Engineer: The target is a DUF4314 domain-containing protein from Clostridium: MGKSMREQVEQARREFPPGTRIRLIRMVPPEPQPVEPGTMGTVRSVDGGANVWVNWDNGRSGIAVIYGVDEFVKIEEEKE

The starting antibody Fv, numbered sequentially along each chain: VH: QVQLVQSGAEVKKPGASVKVSCKASGYTFTDLLIHWVRQAPGQGLEYMGWILARNGNANYAQKFQGRVTMTRDTSISTVYMEVRRLRSDDTAVYYCATGRIPPAVWGQGTLVTVSS VL: DIVMTQSPSSLSASVGDRVTITCRASQNVDINLHWYQHEPGKAPKLLIYAASNLYGGVTSRFSGSGSGTDFTLTISTLQPEDFATYYCLQGYYFPPTFGGGTKVDIK

Here is the predicted structure of the unmutated complex.
Amino acid sequence: MGKSMREQVEQARREFPPGTRIRLIRMVPPEPQPVEPGTMGTVRSVDGGANVWVNWDNGRSGIAVIYGVDEFVKIEEEKE
Amino acid sequence: QVQLVQSGAEVKKPGASVKVSCKASGYTFTDLLIHWVRQAPGQGLEYMGWILARNGNANYAQKFQGRVTMTRDTSISTVYMEVRRLRSDDTAVYYCATGRIPPAVWGQGTLVTVSS
Amino acid sequence: DIVMTQSPSSLSASVGDRVTITCRASQNVDINLHWYQHEPGKAPKLLIYAASNLYGGVTSRFSGSGSGTDFTLTISTLQPEDFATYYCLQGYYFPPTFGGGTKVDIK
């Protein structure tokens, strides 16, 4: 039994607040202009469809990763 | 490229159920996110919900919760959308579509007519 | 559900005209706003995604702009094949919701 959309959104927002660093593992098609696997980026926001909007390090900004659908990981920040 | 082919038109009576199929090809089926959208005669587009082919998890717009069920059969690369307890206002063309939000690749549509 | 209000609901235009269609969201949808073209008897066609990105294979006569609550679709030089109904779609809130549509008719 999967989580409700509301629960998925709440979890995604807790896990990926704005500023979180991520690495893309895999985007699920179809996507007309996919981001390459391995690209890193910074979370901009999480919307009500559990889309995690990302400012990608390669300059792309028009595409999100989908929580529970796409494969991506949080990058641990180094201690000071 | 990915293609979606839907089952043929249906004529149903009020109170019956309809199950529309959407067969995917040209891509790995279990990587698809499939949306369902309908358009009643003379009306705009109405979003119904989505199903993730990988695991069968689905999310429904509140209006359809309880009456609509989406399923898939990975062995034949097909998703199904079933509407129960049909009413005349369920008469519409039903589309499956795939992609992220927004869906980009659409099936041809399936007319479901509900009349007594 | 959030309400997407399109303006105008219909318009008449001639081939060669510049056409502007607007879409207003009842709440901030950031850039998660998309545009479709829909002809009767055909499946909807994605034109613009994430407010301003032209979908692959779509003619550059179409462009989109806006963020937050106010969005615009522009057809720079209207062609015979552009007479259709246009819908915006927001994907920021579940469920995604379409605008009521803008029918573009020949003048």

Analyst: All structures and binding effects here are model predictions, not experimental findings.

Engineer: Light Y93, in CDR-L3, only grazes target G48. Sort Y93F into stronger binder, weaker binder or no change.

Analyst: No predicted change. Phenylalanine grazes G48 too, so the hydroxyl seems dispensable. The starting design remains the running best.

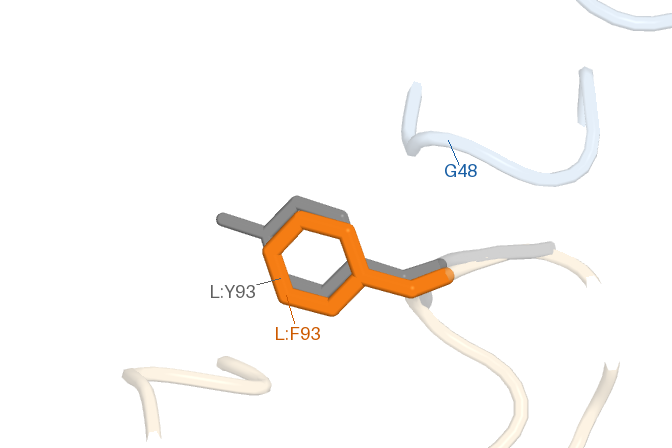
Light Y93F near target G48, with the old side chain gray, the new one orange and target residues blue. Only one of the repeated predictions is pictured each time, with dashes for its possible hydrogen bonds; the discussion ignores those that don't recur across predictions.

Engineer: Light N32, in CDR-L1, hydrogen-bonds to target D47 and packs against W53. If we make N32W, do we lose affinity?

Analyst: Yes, predicted affinity falls. No reliable pose emerges, so the contacts are uncertain, but tryptophan may be too bulky here.

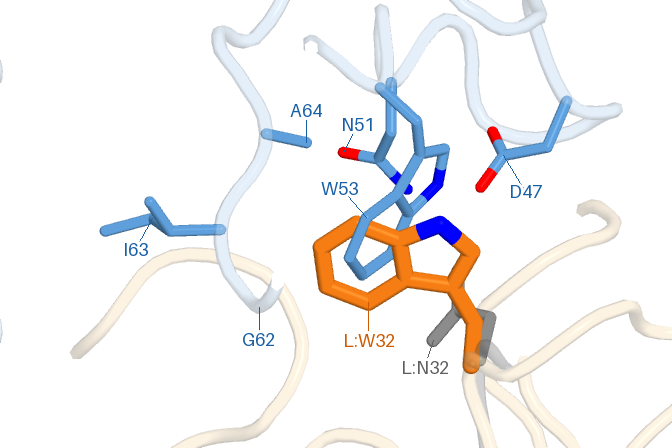
Light N32W, overlaid on the earlier pose, near target D47, N51 and W53.

Engineer: Light Y92 rests against target D47 and makes backbone hydrogen bonds with G48 and G49. Is Y92K worth pursuing for binding?

Analyst: No, it is predicted to bind worse. Lysine still touches D47, but those bonds disappear, as does light D30's salt bridge to target R44. Tyrosine may help position the loop.

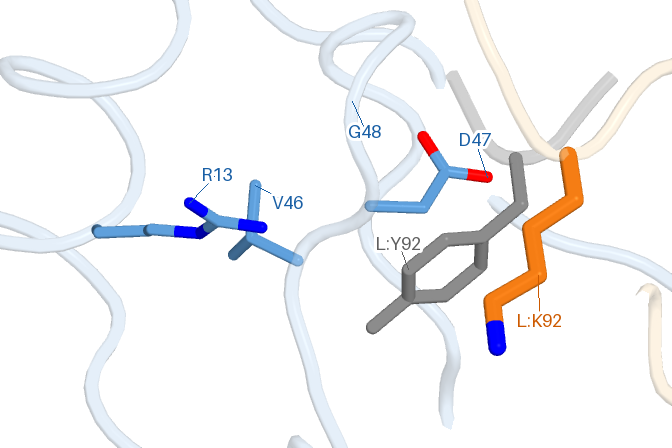
Light Y92K near target D47 and G48.

Engineer: Heavy W50, in CDR-H2, packs against target M5. Would you expect W50R to destabilise the complex?

Analyst: No, the complex is likely stabilised, and this becomes the running best. Arginine keeps the M5 contact, while heavy N57 and N59 gain hydrogen bonds to target K3's backbone. A flexible side chain may let that segment settle closer.

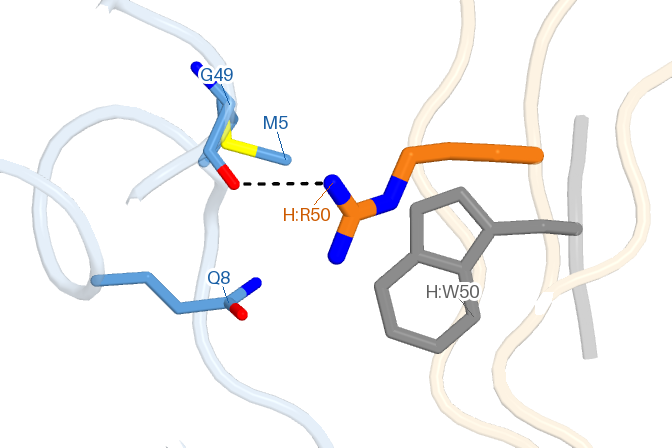
Heavy W50R near target M5 and Q8.

Engineer: Heavy R50 and N59 both touch target M5, and N59 hydrogen-bonds to K3 and Q8. What happens to binding with R50S/N59Y?

Analyst: It likely goes down. Serine makes no lasting contact, and tyrosine lies against target S4 and M5 without those hydrogen bonds. Either mutation could be responsible.

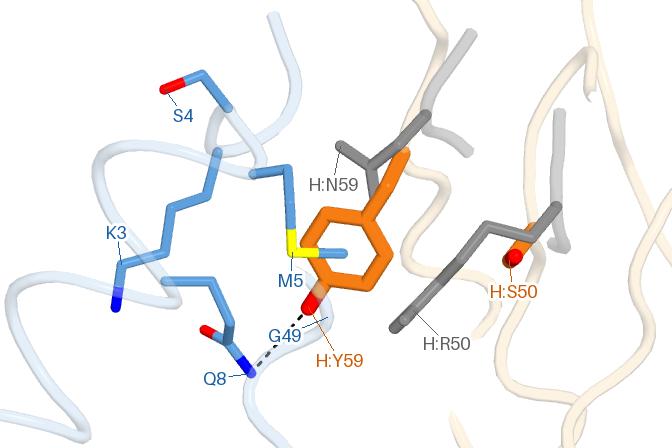
Heavy R50S/N59Y near target K3, S4, M5 and Q8.

Engineer: Light F94, in CDR-L3, packs against target M5. Is F94G stronger, weaker or unchanged?

Analyst: A weaker binder, by prediction. Glycine only brushes target G48, and heavy R50 also leaves M5, probably costing that methionine its hydrophobic cover.

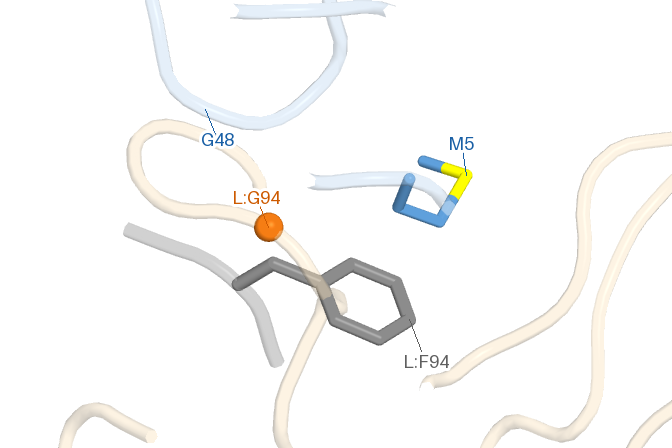
Light F94G near target M5 and G48.

Engineer: Heavy I101, in CDR-H3, contacts target N51, W53, A64 and I66. Does I101L cost affinity?

Analyst: No, predicted affinity is kept. Leucine trades I66 for I63, apparently an even exchange of hydrophobic contacts. The running best keeps isoleucine.

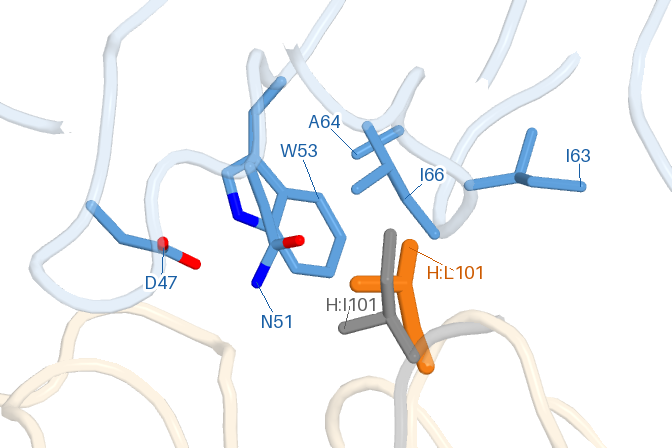
Heavy I101L near target N51, W53, I63, A64 and I66.

Engineer: Back to light N32, which touches target D47 and W53. Is N32R worth pursuing?

Analyst: No, predicted binding is far worse. Arginine keeps W53 but loses the hydrogen bond to D47, despite their opposite charges. Together with tryptophan, this suggests little room for large residues.

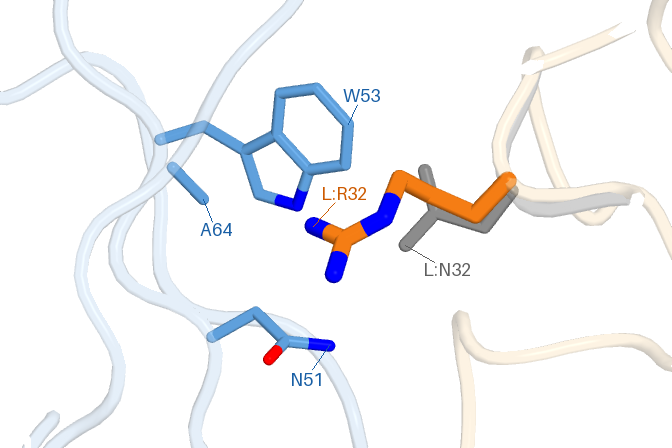
Light N32R, with the old binder overlaid on the new pose, near target N51, W53 and A64.

Engineer: Would you expect light F94M, replacing the ring against target M5, to destabilise the complex?

Analyst: No, stability likely stays the same. Methionine preserves the M5 contact, perhaps by offering similar hydrophobic reach. F94 stays.

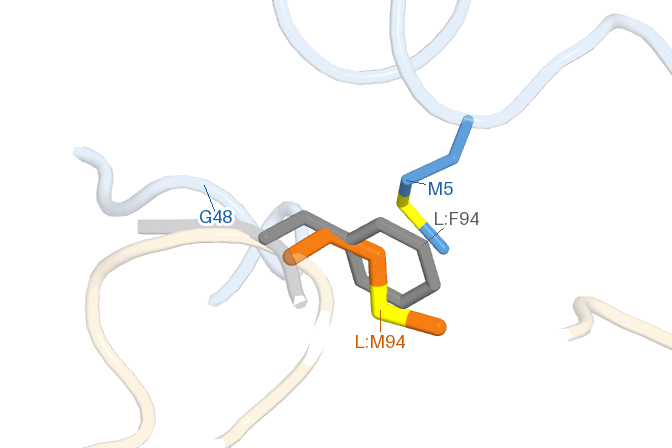
Light F94M near target M5 and G48.

Engineer: Heavy L33, in CDR-H1, has no consistent target contact. What happens to binding with L33I?

Analyst: It likely goes up, giving a new running best. Isoleucine reaches target P29 and V69, and heavy Y27 gains a hydrogen bond to V28's backbone. Branching nearer the backbone seems to suit this nonpolar patch, although heavy R100's salt bridge to target E31 is lost.

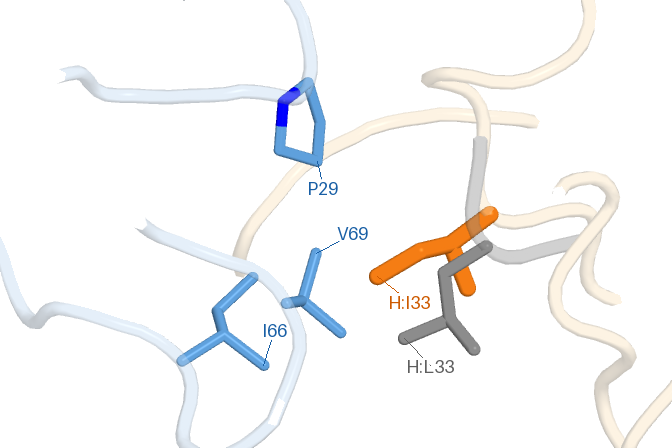
Heavy L33I near target P29, I66 and V69.

Engineer: Light Y49, in the framework, hydrogen-bonds to target R60, and light Y93 skims G48. Where does Y49V/Y93F fall: stronger, weaker or unchanged?

Analyst: A stronger predicted binder, and both mutations join the running best. Valine packs against target W53 and G62, light H34 reaches W53, and light N53 hydrogen-bonds to S61. F93 still only skims G48 and was neutral alone earlier, so valine is the likelier cause, perhaps by allowing a closer fit.

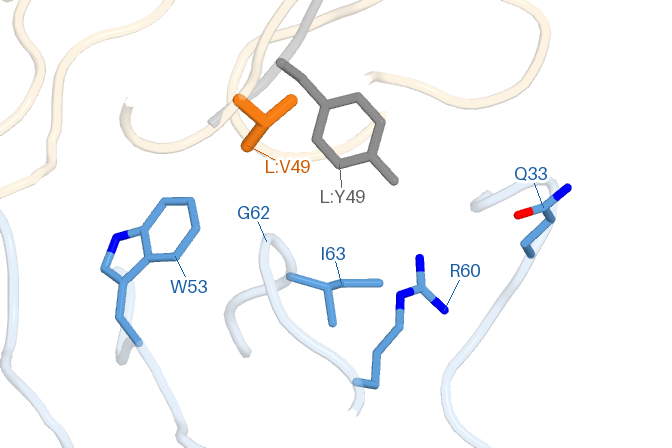
Light Y49V near target W53, R60 and G62.

Engineer: Light N53, in CDR-L2, hydrogen-bonds to target S61 and touches G62. Do we lose affinity with N53T?

Analyst: No, modelled affinity holds. Threonine keeps both interactions, so either small polar residue seems adequate. N53 stays.

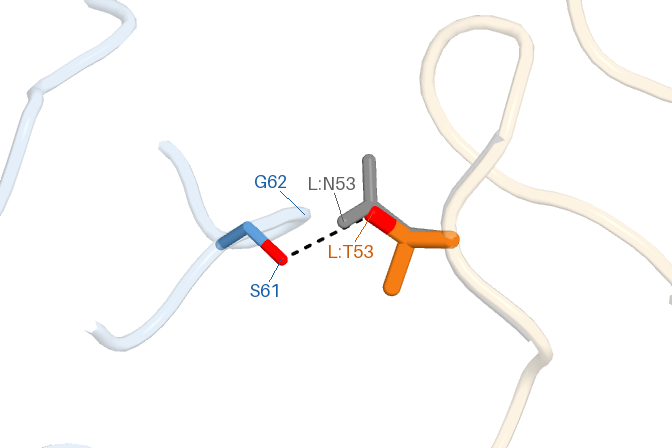
Light N53T near target S61 and G62.

Engineer: Heavy I101 now contacts target N51, W53 and I66. Is I101L worth pursuing in this background?

Analyst: No, this candidate is predicted to bind worse. Leucine loses I66 and only grazes N51 and W53. It was neutral before, so the intervening mutations may have made this site more selective for shape.

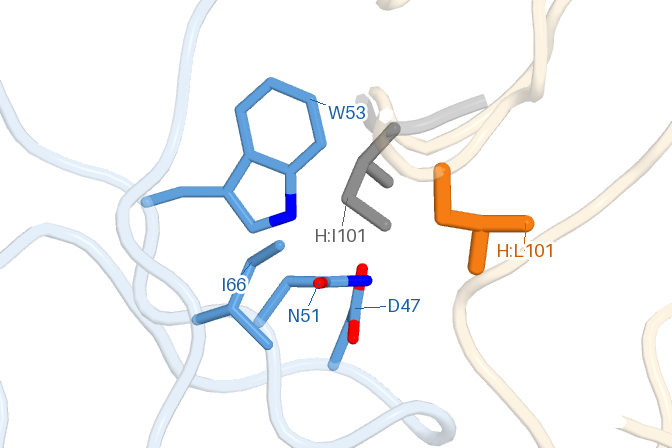
Heavy I101L near target N51, W53 and I66.

Engineer: Light F94 now touches target M5 and G48. Would you expect F94L to destabilise the complex?

Analyst: Yes, likely by a large margin. Leucine keeps M5 but loses G48, while heavy I33 leaves target I66 and V69. Methionine was tolerated in an earlier background, so shape may matter, but the local contacts don't explain so large a drop.

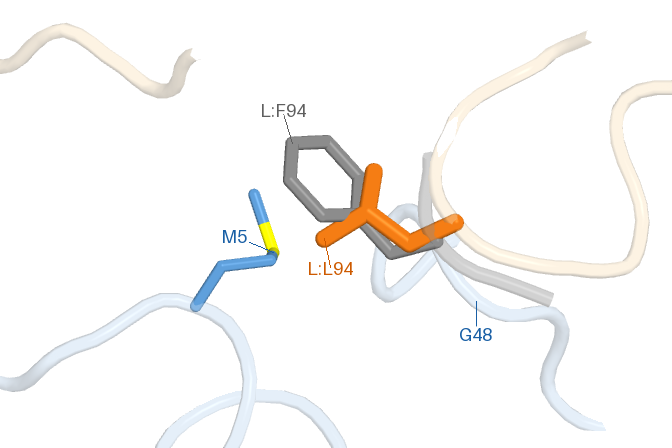
Light F94L near target M5 and G48.

Engineer: Heavy R50 now hydrogen-bonds to target Q8, and light G91 makes a backbone hydrogen bond with G48. What happens to binding with heavy R50I/light G91P?

Analyst: It likely drops sharply. Proline keeps the G48 bond, but isoleucine merely brushes M5, and heavy N59 loses its bonds to K3 and Q8. Lost polar contacts or a stiffened light loop could be responsible; the mutations can't be separated.

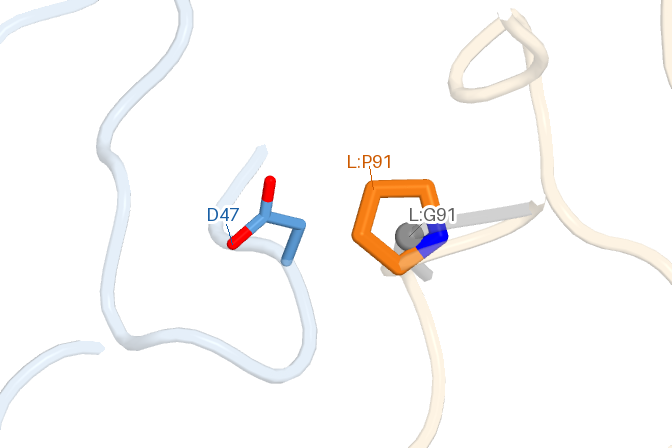
Light G91P near target D47.

Engineer: Heavy R54, in CDR-H2, grazes target V69, and light V49 packs against W53 and G62. Is heavy R54T/light V49T stronger, weaker or unchanged?

Analyst: Weaker, by prediction. T54 makes no lasting contact, T49 only brushes G62, and heavy I101 also loses W53. A hydroxyl may suit that nonpolar surface poorly, though either mutation could contribute.

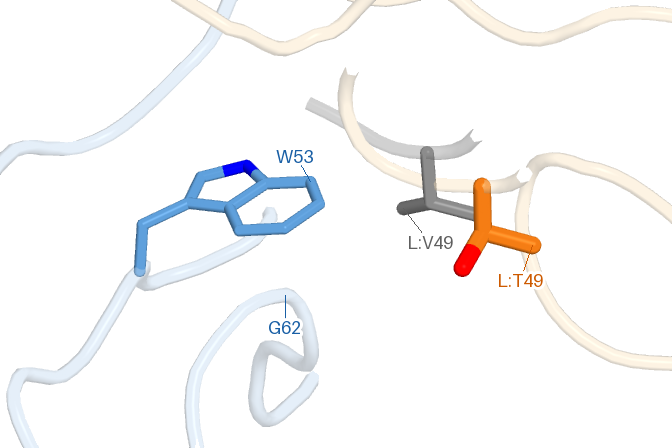
Light V49T near target W53 and G62.

Engineer: Which design is best overall?

Analyst: The one carrying heavy L33I/W50R and light Y49V/Y93F, predicted to bind far better than the start, with a confidently modelled interface: VH: QVQLVQSGAEVKKPGASVKVSCKASGYTFTDLIIHWVRQAPGQGLEYMGRILARNGNANYAQKFQGRVTMTRDTSISTVYMEVRRLRSDDTAVYYCATGRIPPAVWGQGTLVTVSS VL: DIVMTQSPSSLSASVGDRVTITCRASQNVDINLHWYQHEPGKAPKLLIVAASNLYGGVTSRFSGSGSGTDFTLTISTLQPEDFATYYCLQGYFFPPTFGGGTKVDIK

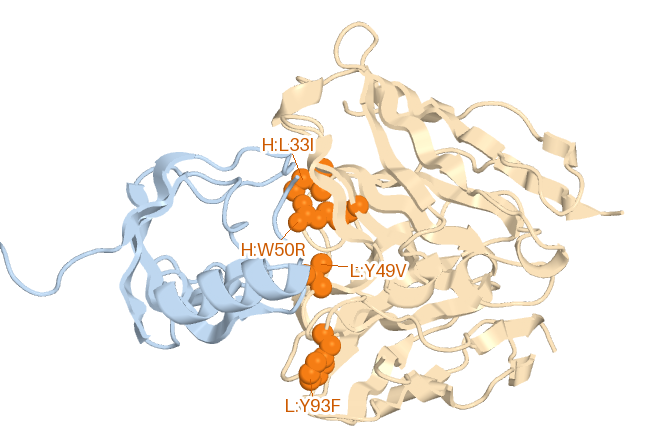
The final complex, with the target pale blue, the binder pale orange and side chains that differ from the start as orange spheres.

Engineer: What does this target want from a binder?

Analyst: The predictions favor compact, branched hydrophobic residues at heavy I33, against target P29, I66 and V69, and at heavy I101 and light V49, against W53. Around target K3, M5 and Q8, they favor hydrogen bonding from heavy R50 and N59, with light F94 covering M5. Light G91 and Y92 hold target G48 through backbone bonds, and a small polar residue at light 53 suits S61.

The modelled salt bridges pair heavy D31 with target R26, heavy R100 with D70, and light D30 with R44, though none of those binder residues was mutated.

The predictions argue against bulky residues at light 32, lysine at light 92, glycine or leucine at light 94, and leucine at heavy 33 or, in the final background, heavy 101.